# Designing an antibody against a Bermanella HPt domain

The target was an HPt domain-containing protein from Bermanella.

Target sequence: MSDWPSQLPGLDINQALTQLGGKKNLYLRLMGMFMDGHAQDAEHIRAAANNQDWTSVYEINHALKGVTGNIAATDLYQLCVALDAKLKQENHDVAEELDQMPGAMAQLLESVETVKNLPAE

Starting antibody Fv, numbered sequentially along its heavy (H:) and light (L:) chains: VH: EVKLEESGGGLVQAGGSMKLSCVASGFNLSFYSMNWVRQSPEKGLEWVAEIKTERVSYATHYAESVKGRFSISRDDSRSTVYLQMNNLRAEDTGIYYCTRLEWYGFKVEEYWGQGTSVTVSS VL: DIVLTQSPASLAVSPGQRATISCRPSESVDDEDGDIYNWFQQKPGQPPKLLIYATDFLASGVPARFTGSGSGTDFSLNIHPMEEDDIAMYFCQQDSRTSQTFGGGTKLEIK

Folding the sequences together gives this model.
């Protein structure tokens, strides 16, 4: 018997499981993939922006937006959406978004670790 | 456009060594775990090794059949993944694929190279 | 390592009919590791292509005549109706956080 919380800081677990048809094993796998591939994206986006490499900023943020949306990482997702919208308009005045991403990422990473330690069944 | 290109295969005698390379283009390699998968007529598809990213200290995992003999590594600055194969055996013969098999939300993004052929003669 | 036993090793099916391929893991899924089961198609001279992921989700661009099902130690891939374009090798895969295992493969042909 598993009692998963419906949400954790920055993470709407109930929304994610609804989208995944209730498949907790798939959700755990997506979180593992997030940890392996995206945990440093806030740092990499900042570095690319500092180099004025806006193609990389767009690519990294676009991938991060997709993953955060699908695991229901709501706070970081909203920052990714805001950044994506500005980049599509070639608006590079993005300091507000970039300054908030590290904190949102740190919060999410703690919540992901909590979920990974939950009993799946 | 994502592309993976393997190289370094060929003919090698049993007991010998060989190093395979996989050059990635169209994405930033440093964000992704990477794998080697091999294929032979006798055994079909067989996963060989995985290397993860810097966040997890480039953690590696190996199939039991190659553990202790093969070593996976990466050089993200060159967008390249390597497979060092030592003490090769006849059963290591096959086509070696470099792969990125990633789950992107509710969809899987998968990429395979075209493979490089390895033949181990006795 | 988990062993995946595929059956049959070879299957010939008439166009329009149903093809069913079985995959049996040597032990059941470990829930805490997020183990998942996938199906791949491979046509001659090409690398494998993902068909089904996480038991029953269709990969992008895969037609609905492919279906996956199963749980525990019994998984299957079903193709209905069979079409000439489906001639290929088919592999199941168990994918864990630290390892992957493929089944031995099934050759599917037109009867």

All structures and mutation effects described here came from computational predictions, not measurements.

1. Histidine in place of H:Phe31, with lysine in place of L:Asp31, was expected to leave affinity about unchanged. The histidine lay against target Glu59 instead of His44 and Ile60, and the lysine lost the aspartate's hydrogen bond to Asn25. (Unprefixed residues are the target's.) The starting sequence remained the working design.

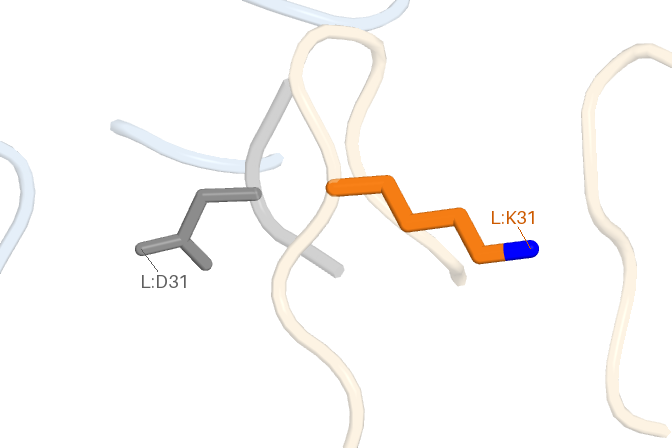
Lysine in place of L:Asp31, with no target residue near enough to draw; close-ups show old side chains in gray, new ones in orange and target residues in blue. In every panel, a dashed line is a polar contact in that particular model; the discussion ignores those that don't recur across predictions.

2. Methionine in place of H:Trp103 and glutamine in place of L:Asp31 made little difference to expected affinity and were not kept. In CDR-H3, packing against hydrophobic Leu26, Leu30 and Met33 gave way to a backbone hydrogen bond with Asn70, perhaps an even trade. The glutamine rested against Asn25.

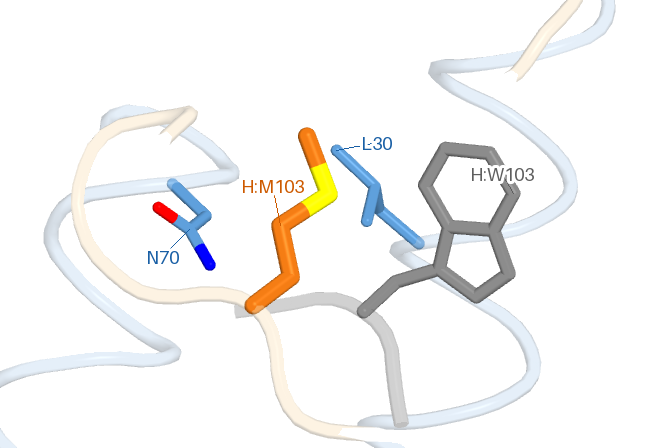
Methionine in place of H:Trp103, with target Leu30 and Asn70.

3. Glutamate in place of both L:Asp31 and L:Asp56 was expected to reduce affinity. The aspartates had made a hydrogen bond to Asn25 and a salt bridge to Lys23, respectively. Glutamate keeps the charge but reaches farther, which may have mattered, although this rejected variant could not be placed reliably on the target.

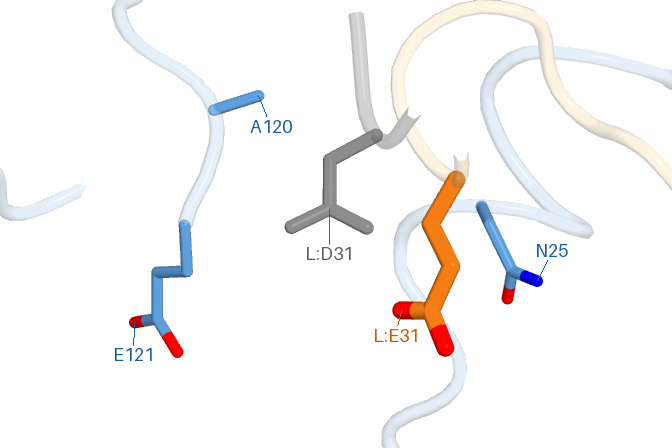
Glutamate in place of L:Asp31, with target Asn25, Ala120 and Glu121.

4. With methionine in place of H:Phe106 and glutamate in place of L:Gly34, expected affinity held steady. Methionine preserved the packing on Gln19 and Leu20 and hydrogen-bonded to Asn70 through its backbone, suggesting that a flexible hydrophobic side chain could substitute for the ring. The glutamate settled against Leu28. Neither mutation was retained.

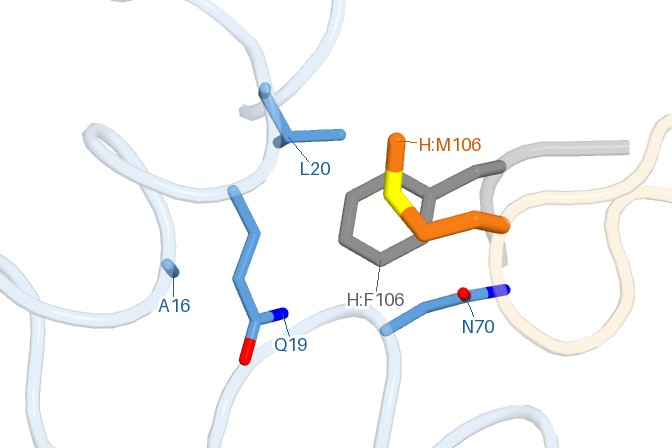
Methionine in place of H:Phe106, with target Ala16, Gln19, Leu20 and Asn70.

5. Glutamate in place of L:Ile36, paired with phenylalanine in place of L:Arg97, was expected to reduce affinity and was dropped. The isoleucine had packed against Arg29, while the arginine had sat near the like-charged Lys116. Both swaps looked electrostatically sensible, but the modelled pose was too uncertain to explain the result.

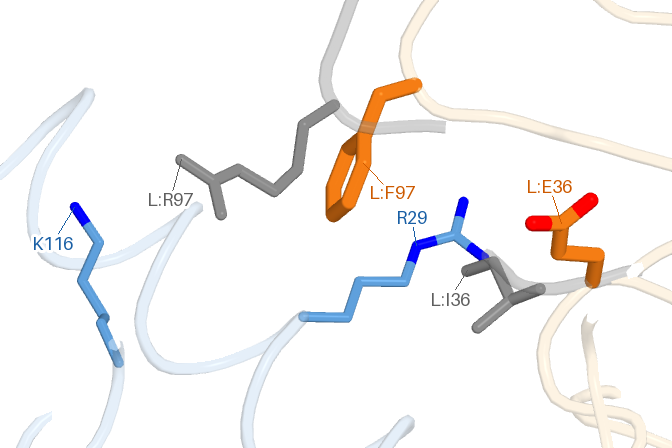
Phenylalanine in place of L:Arg97 and glutamate in place of L:Ile36, with target Arg29 and Lys116.

6. Tryptophan in place of H:Ser33 and isoleucine in place of H:Tyr104 were expected to enhance affinity, giving a new working design. Where serine had made no consistent contact, the large CDR-H1 ring covered Met33 and Asp36. Isoleucine only grazed Asn70, giving up tyrosine's hydrogen bond to the His62 backbone and its packing on Ala63, Gly66 and Val67. The tryptophan plausibly outweighed that loss, though neither mutation was tested alone.

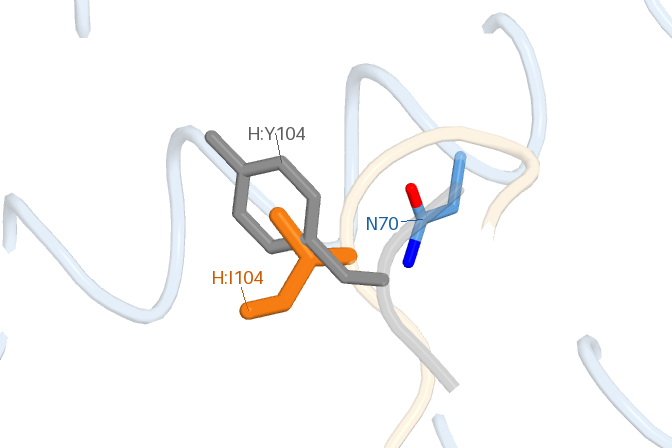
Isoleucine in place of H:Tyr104, with target Asn70.

7. The next variant, glutamate in place of L:Gly34 and glutamine in place of L:Asp56, was expected to reduce affinity. It yielded no trustworthy pose and was discarded. Since the same glutamate had been tolerated in variant 4, suspicion fell on the neutral glutamine, which could not replace the CDR-L2 salt bridge to Lys23.

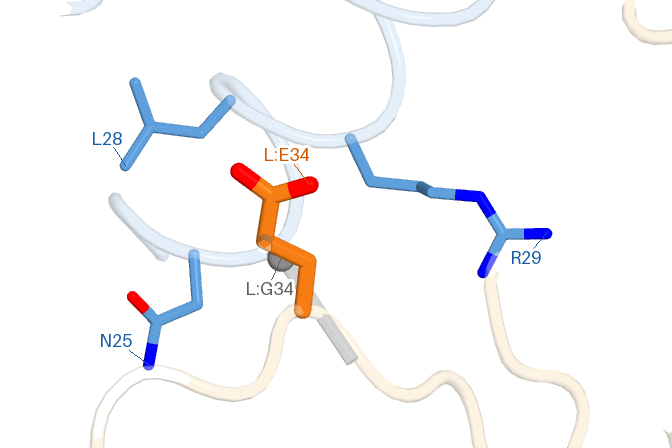
Glutamate in place of L:Gly34, with target Asn25, Leu28 and Arg29.

8. Asparagine in place of both H:Gly105 and L:Asp30, plus glutamate in place of L:Asp31, was expected to enhance affinity, and all three were carried forward. Locally, little changed: H:Asn105 kept the backbone hydrogen bond to Asn70, L:Asn30 made no lasting contact, and L:Glu31 brushed Asn25. However, the antibody shifted. H:Trp33 and H:Thr53 gained hydrogen bonds to Asp36, and H:Arg55 to the Met35 backbone, while salt bridges to Asp36 and Asp41 disappeared. The benefit may have come from this repositioning.

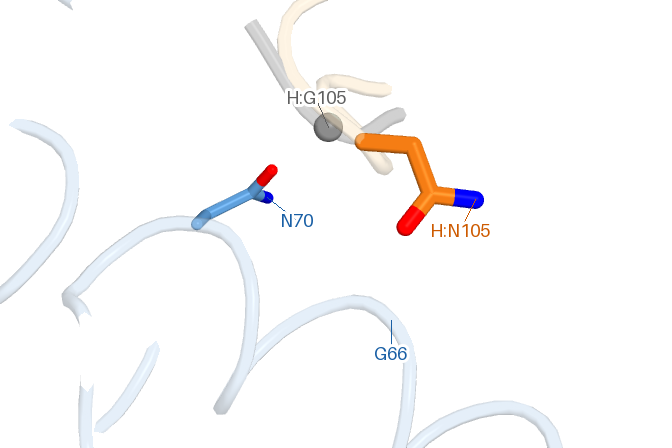
Asparagine in place of H:Gly105, with target Gly66 and Asn70.

9. Histidine in place of H:Phe106, together with aspartate in place of L:Ser96, was expected to reduce affinity sharply and was rejected. Histidine kept the Gln19 contact and the backbone bond to Asn70 but lost packing on Leu20, Gly69 and Asn70. The aspartate, like the serine, hardly reached Arg29. Given methionine's earlier tolerance, the smaller, more polar ring probably suited the Leu20 patch poorly.

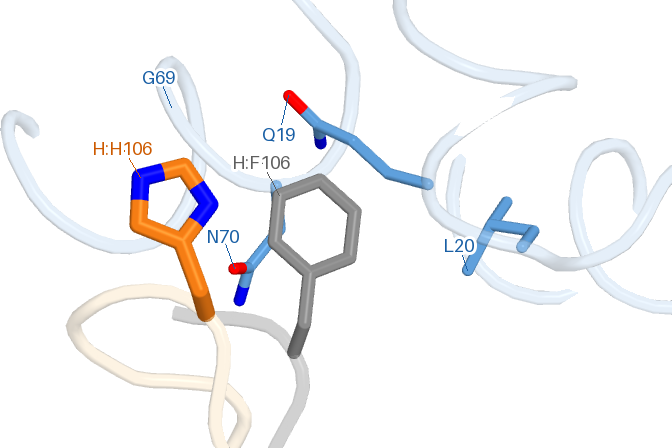
Histidine in place of H:Phe106, with target Gln19, Leu20, Gly69 and Asn70.

10. Serine in place of H:Thr53, asparagine in place of H:Trp103 and aspartate in place of H:Asn105 were expected to reduce affinity greatly. Packing on Leu20, Leu26 and Leu30 vanished with the tryptophan, as did hydrogen bonds from these three positions to Asp36 and Asn70. The antibody moved, and regained salt bridges to Asp36 and Asp41 apparently could not compensate. The working design stood.

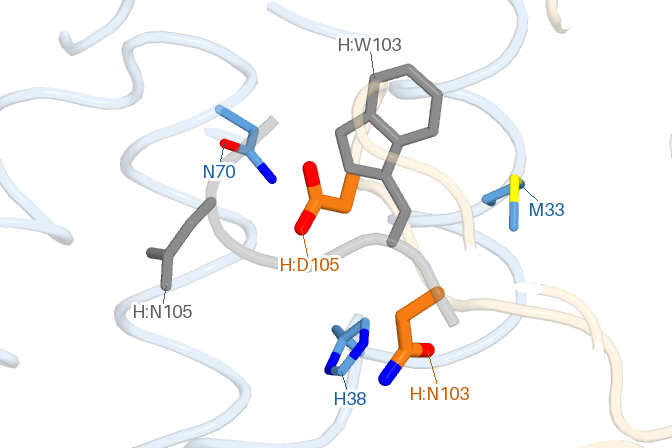
Asparagine in place of H:Trp103 and aspartate in place of H:Asn105, with target Met33, His38 and Asn70.

11. Serine in place of both H:Arg55 and L:Asp33 was expected to enhance affinity, and this variant became the working design. The long CDR-H2 arginine had lain across Met35, Asp36 and Ala39. The compact serine nestled against Gly37 and hydrogen-bonded to the Asp36 and Gly37 backbone, suggesting a closer fit. H:Asn28 gained a hydrogen bond to Glu59 and H:Phe106 reached Ala16, although H:Trp33 and H:Thr53 lost their bonds to Asp36. L:Ser33 made no steady contact, but an indirect contribution remained possible.

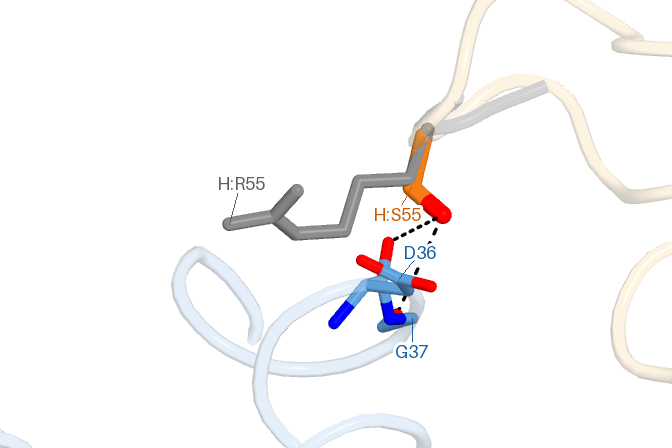
Serine in place of H:Arg55, with target Asp36 and Gly37.

12. Asparagine in place of H:Ser30 and threonine in place of H:Glu109 were expected to reduce affinity and were set aside. Neither position contacted the target consistently, before or after. The effect may have been indirect, since H:Asn28 lost its bond to Glu59, H:Ser55 its packing on Gly37, and L:Ile36 its contact with Leu26.

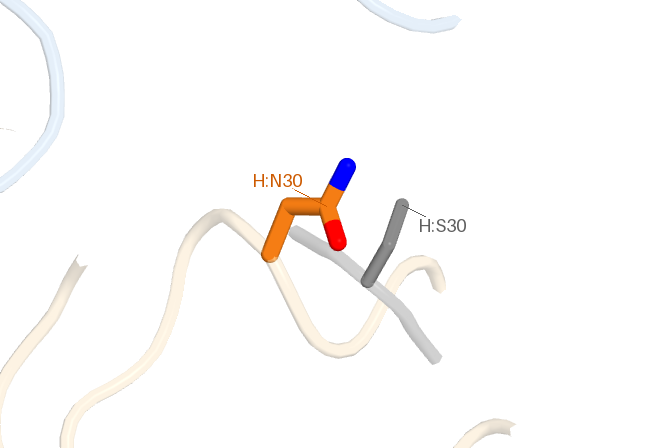
Asparagine in place of H:Ser30, with no target residue near enough to draw.

13. Asparagine in place of H:Val56, tyrosine in place of L:Glu32 and glutamate in place of L:Arg97 left expected affinity essentially level, so the working design stayed. New tyrosine packing on Asn25 and Glu121 may have offset looser heavy-chain contacts with Asp36. L:Glu97, despite its reversed charge, still only skimmed Arg29.

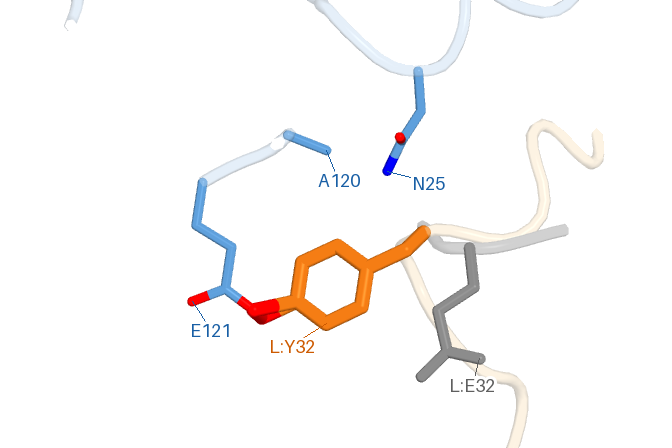
Tyrosine in place of L:Glu32, with target Asn25, Ala120 and Glu121.

14. Aspartate in place of H:Asn28, with leucine in place of both H:Phe31 and L:Arg97, was expected to reduce affinity and was not adopted. H:Leu31 preserved the packing on Glu59 and Ile60, and L:Leu97 added some on Arg29. The likeliest cause was the aspartate, which replaced a hydrogen bond to Glu59 with neighbouring negative charges.

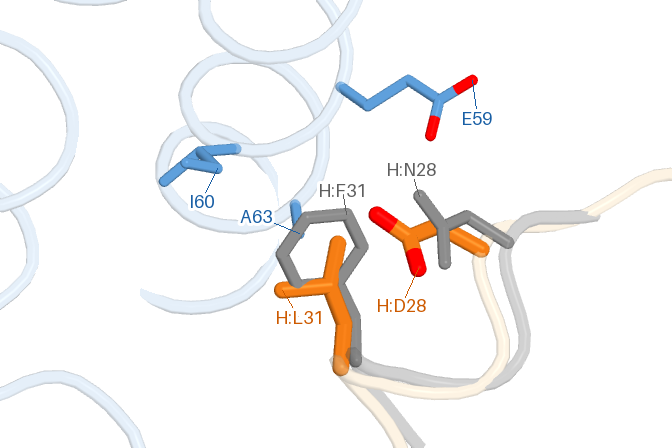
Leucine in place of H:Phe31 and aspartate in place of H:Asn28, with target Glu59, Ile60 and Ala63.

15. Tyrosine in place of L:Glu32, now with valine in place of L:Thr55, was expected to reduce affinity and was also discarded. This time the tyrosine lay against Ala120, while the valine, like the threonine, had no stable target partner. These contacts did not explain the decline.

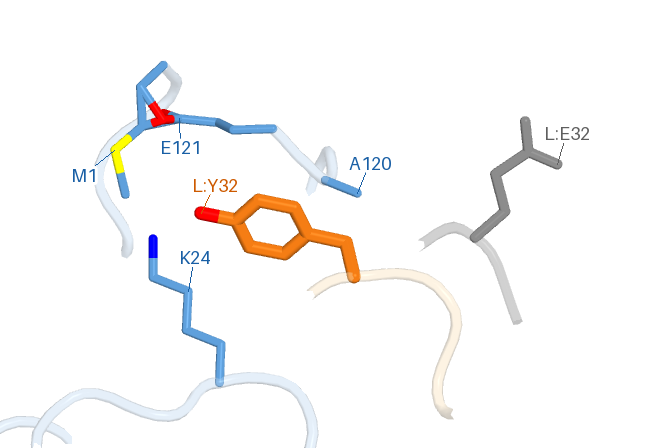
Tyrosine in place of L:Glu32, with target Met1, Lys24, Ala120 and Glu121.

16. Threonine in place of H:Ser55 and valine in place of L:Phe57 were expected to reduce affinity. Threonine packed on Asp36 but lost both of serine's bonds to the target backbone, perhaps because its extra methyl group hindered a close approach. Valine touched Lys23 instead of Leu20, and H:Asn28 lost its bond to Glu59. Neither mutation was kept.

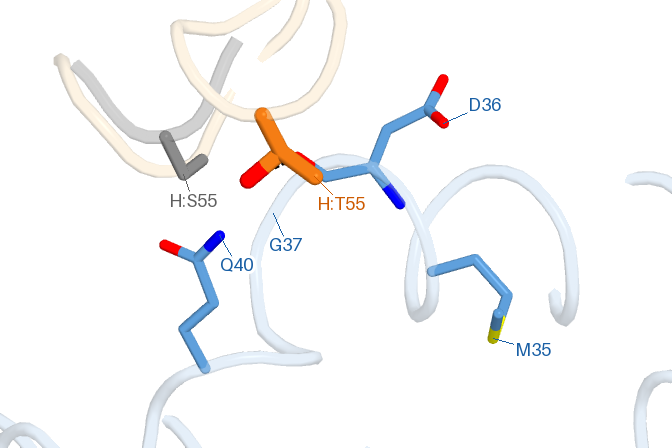
Threonine in place of H:Ser55, with target Met35, Asp36, Gly37 and Gln40.

17. Tyrosine in place of H:Phe31 and lysine in place of L:Arg97 were expected to reduce affinity and were rejected. Firm packing on Glu59 and Ile60 became glancing contacts with Gly37, His38, Asp41 and Ile60, and H:Ser55 no longer packed on Gly37. As the lysine remained peripheral, the added hydroxyl was the more plausible cause.

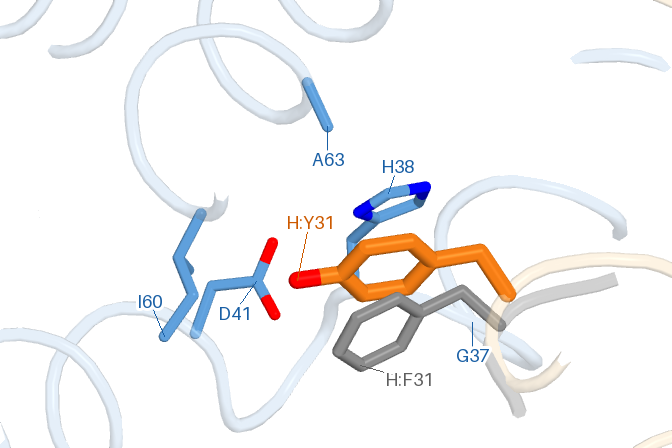
Tyrosine in place of H:Phe31, with target Gly37, His38, Asp41, Ile60 and Ala63.

The best design was variant 11, which accumulated the mutations of variants 6, 8 and 11. Together they were expected to enhance affinity greatly over the start, although the modelled interface was only moderately confident.

Final sequence: VH: EVKLEESGGGLVQAGGSMKLSCVASGFNLSFYWMNWVRQSPEKGLEWVAEIKTESVSYATHYAESVKGRFSISRDDSRSTVYLQMNNLRAEDTGIYYCTRLEWINFKVEEYWGQGTSVTVSS VL: DIVLTQSPASLAVSPGQRATISCRPSESVNEESGDIYNWFQQKPGQPPKLLIYATDFLASGVPARFTGSGSGTDFSLNIHPMEEDDIAMYFCQQDSRTSQTFGGGTKLEIK

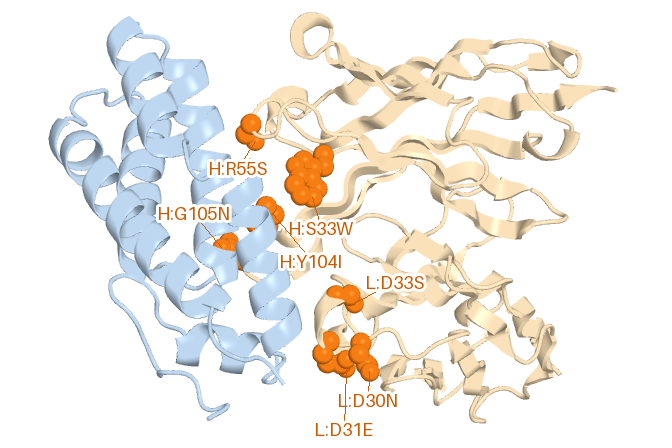
The final complex, with the target in pale blue, the antibody in pale orange and the mutated side chains as orange spheres.

For this target, the predictions favor large hydrophobic side chains in CDR-H3: H:Trp103 against Leu26 and Leu30, and H:Phe106 against Ala16, Gln19 and Leu20, with backbone hydrogen bonds holding Asn70. Methionine was tolerated at either position early on, whereas variants with polar replacements fared much worse.

Elsewhere on the heavy chain, they favor a broad ring at H:33 over Met33 and Asp36, a small hydrogen-bonding serine at H:55 beside Gly37, phenylalanine at H:31 against Glu59 and Ile60, and a neutral amide at H:28. On the light chain, they favor L:Asp56 and L:Asp95 paired with Lys23 and Arg29, supported by hydrophobic L:Ile36 and L:Phe57.

Because mutations came in groups, the cautions are inferences: avoid a negative charge facing Glu59, branching at H:55, a hydroxyl on the H:31 ring, and lengthening or neutralizing L:Asp56.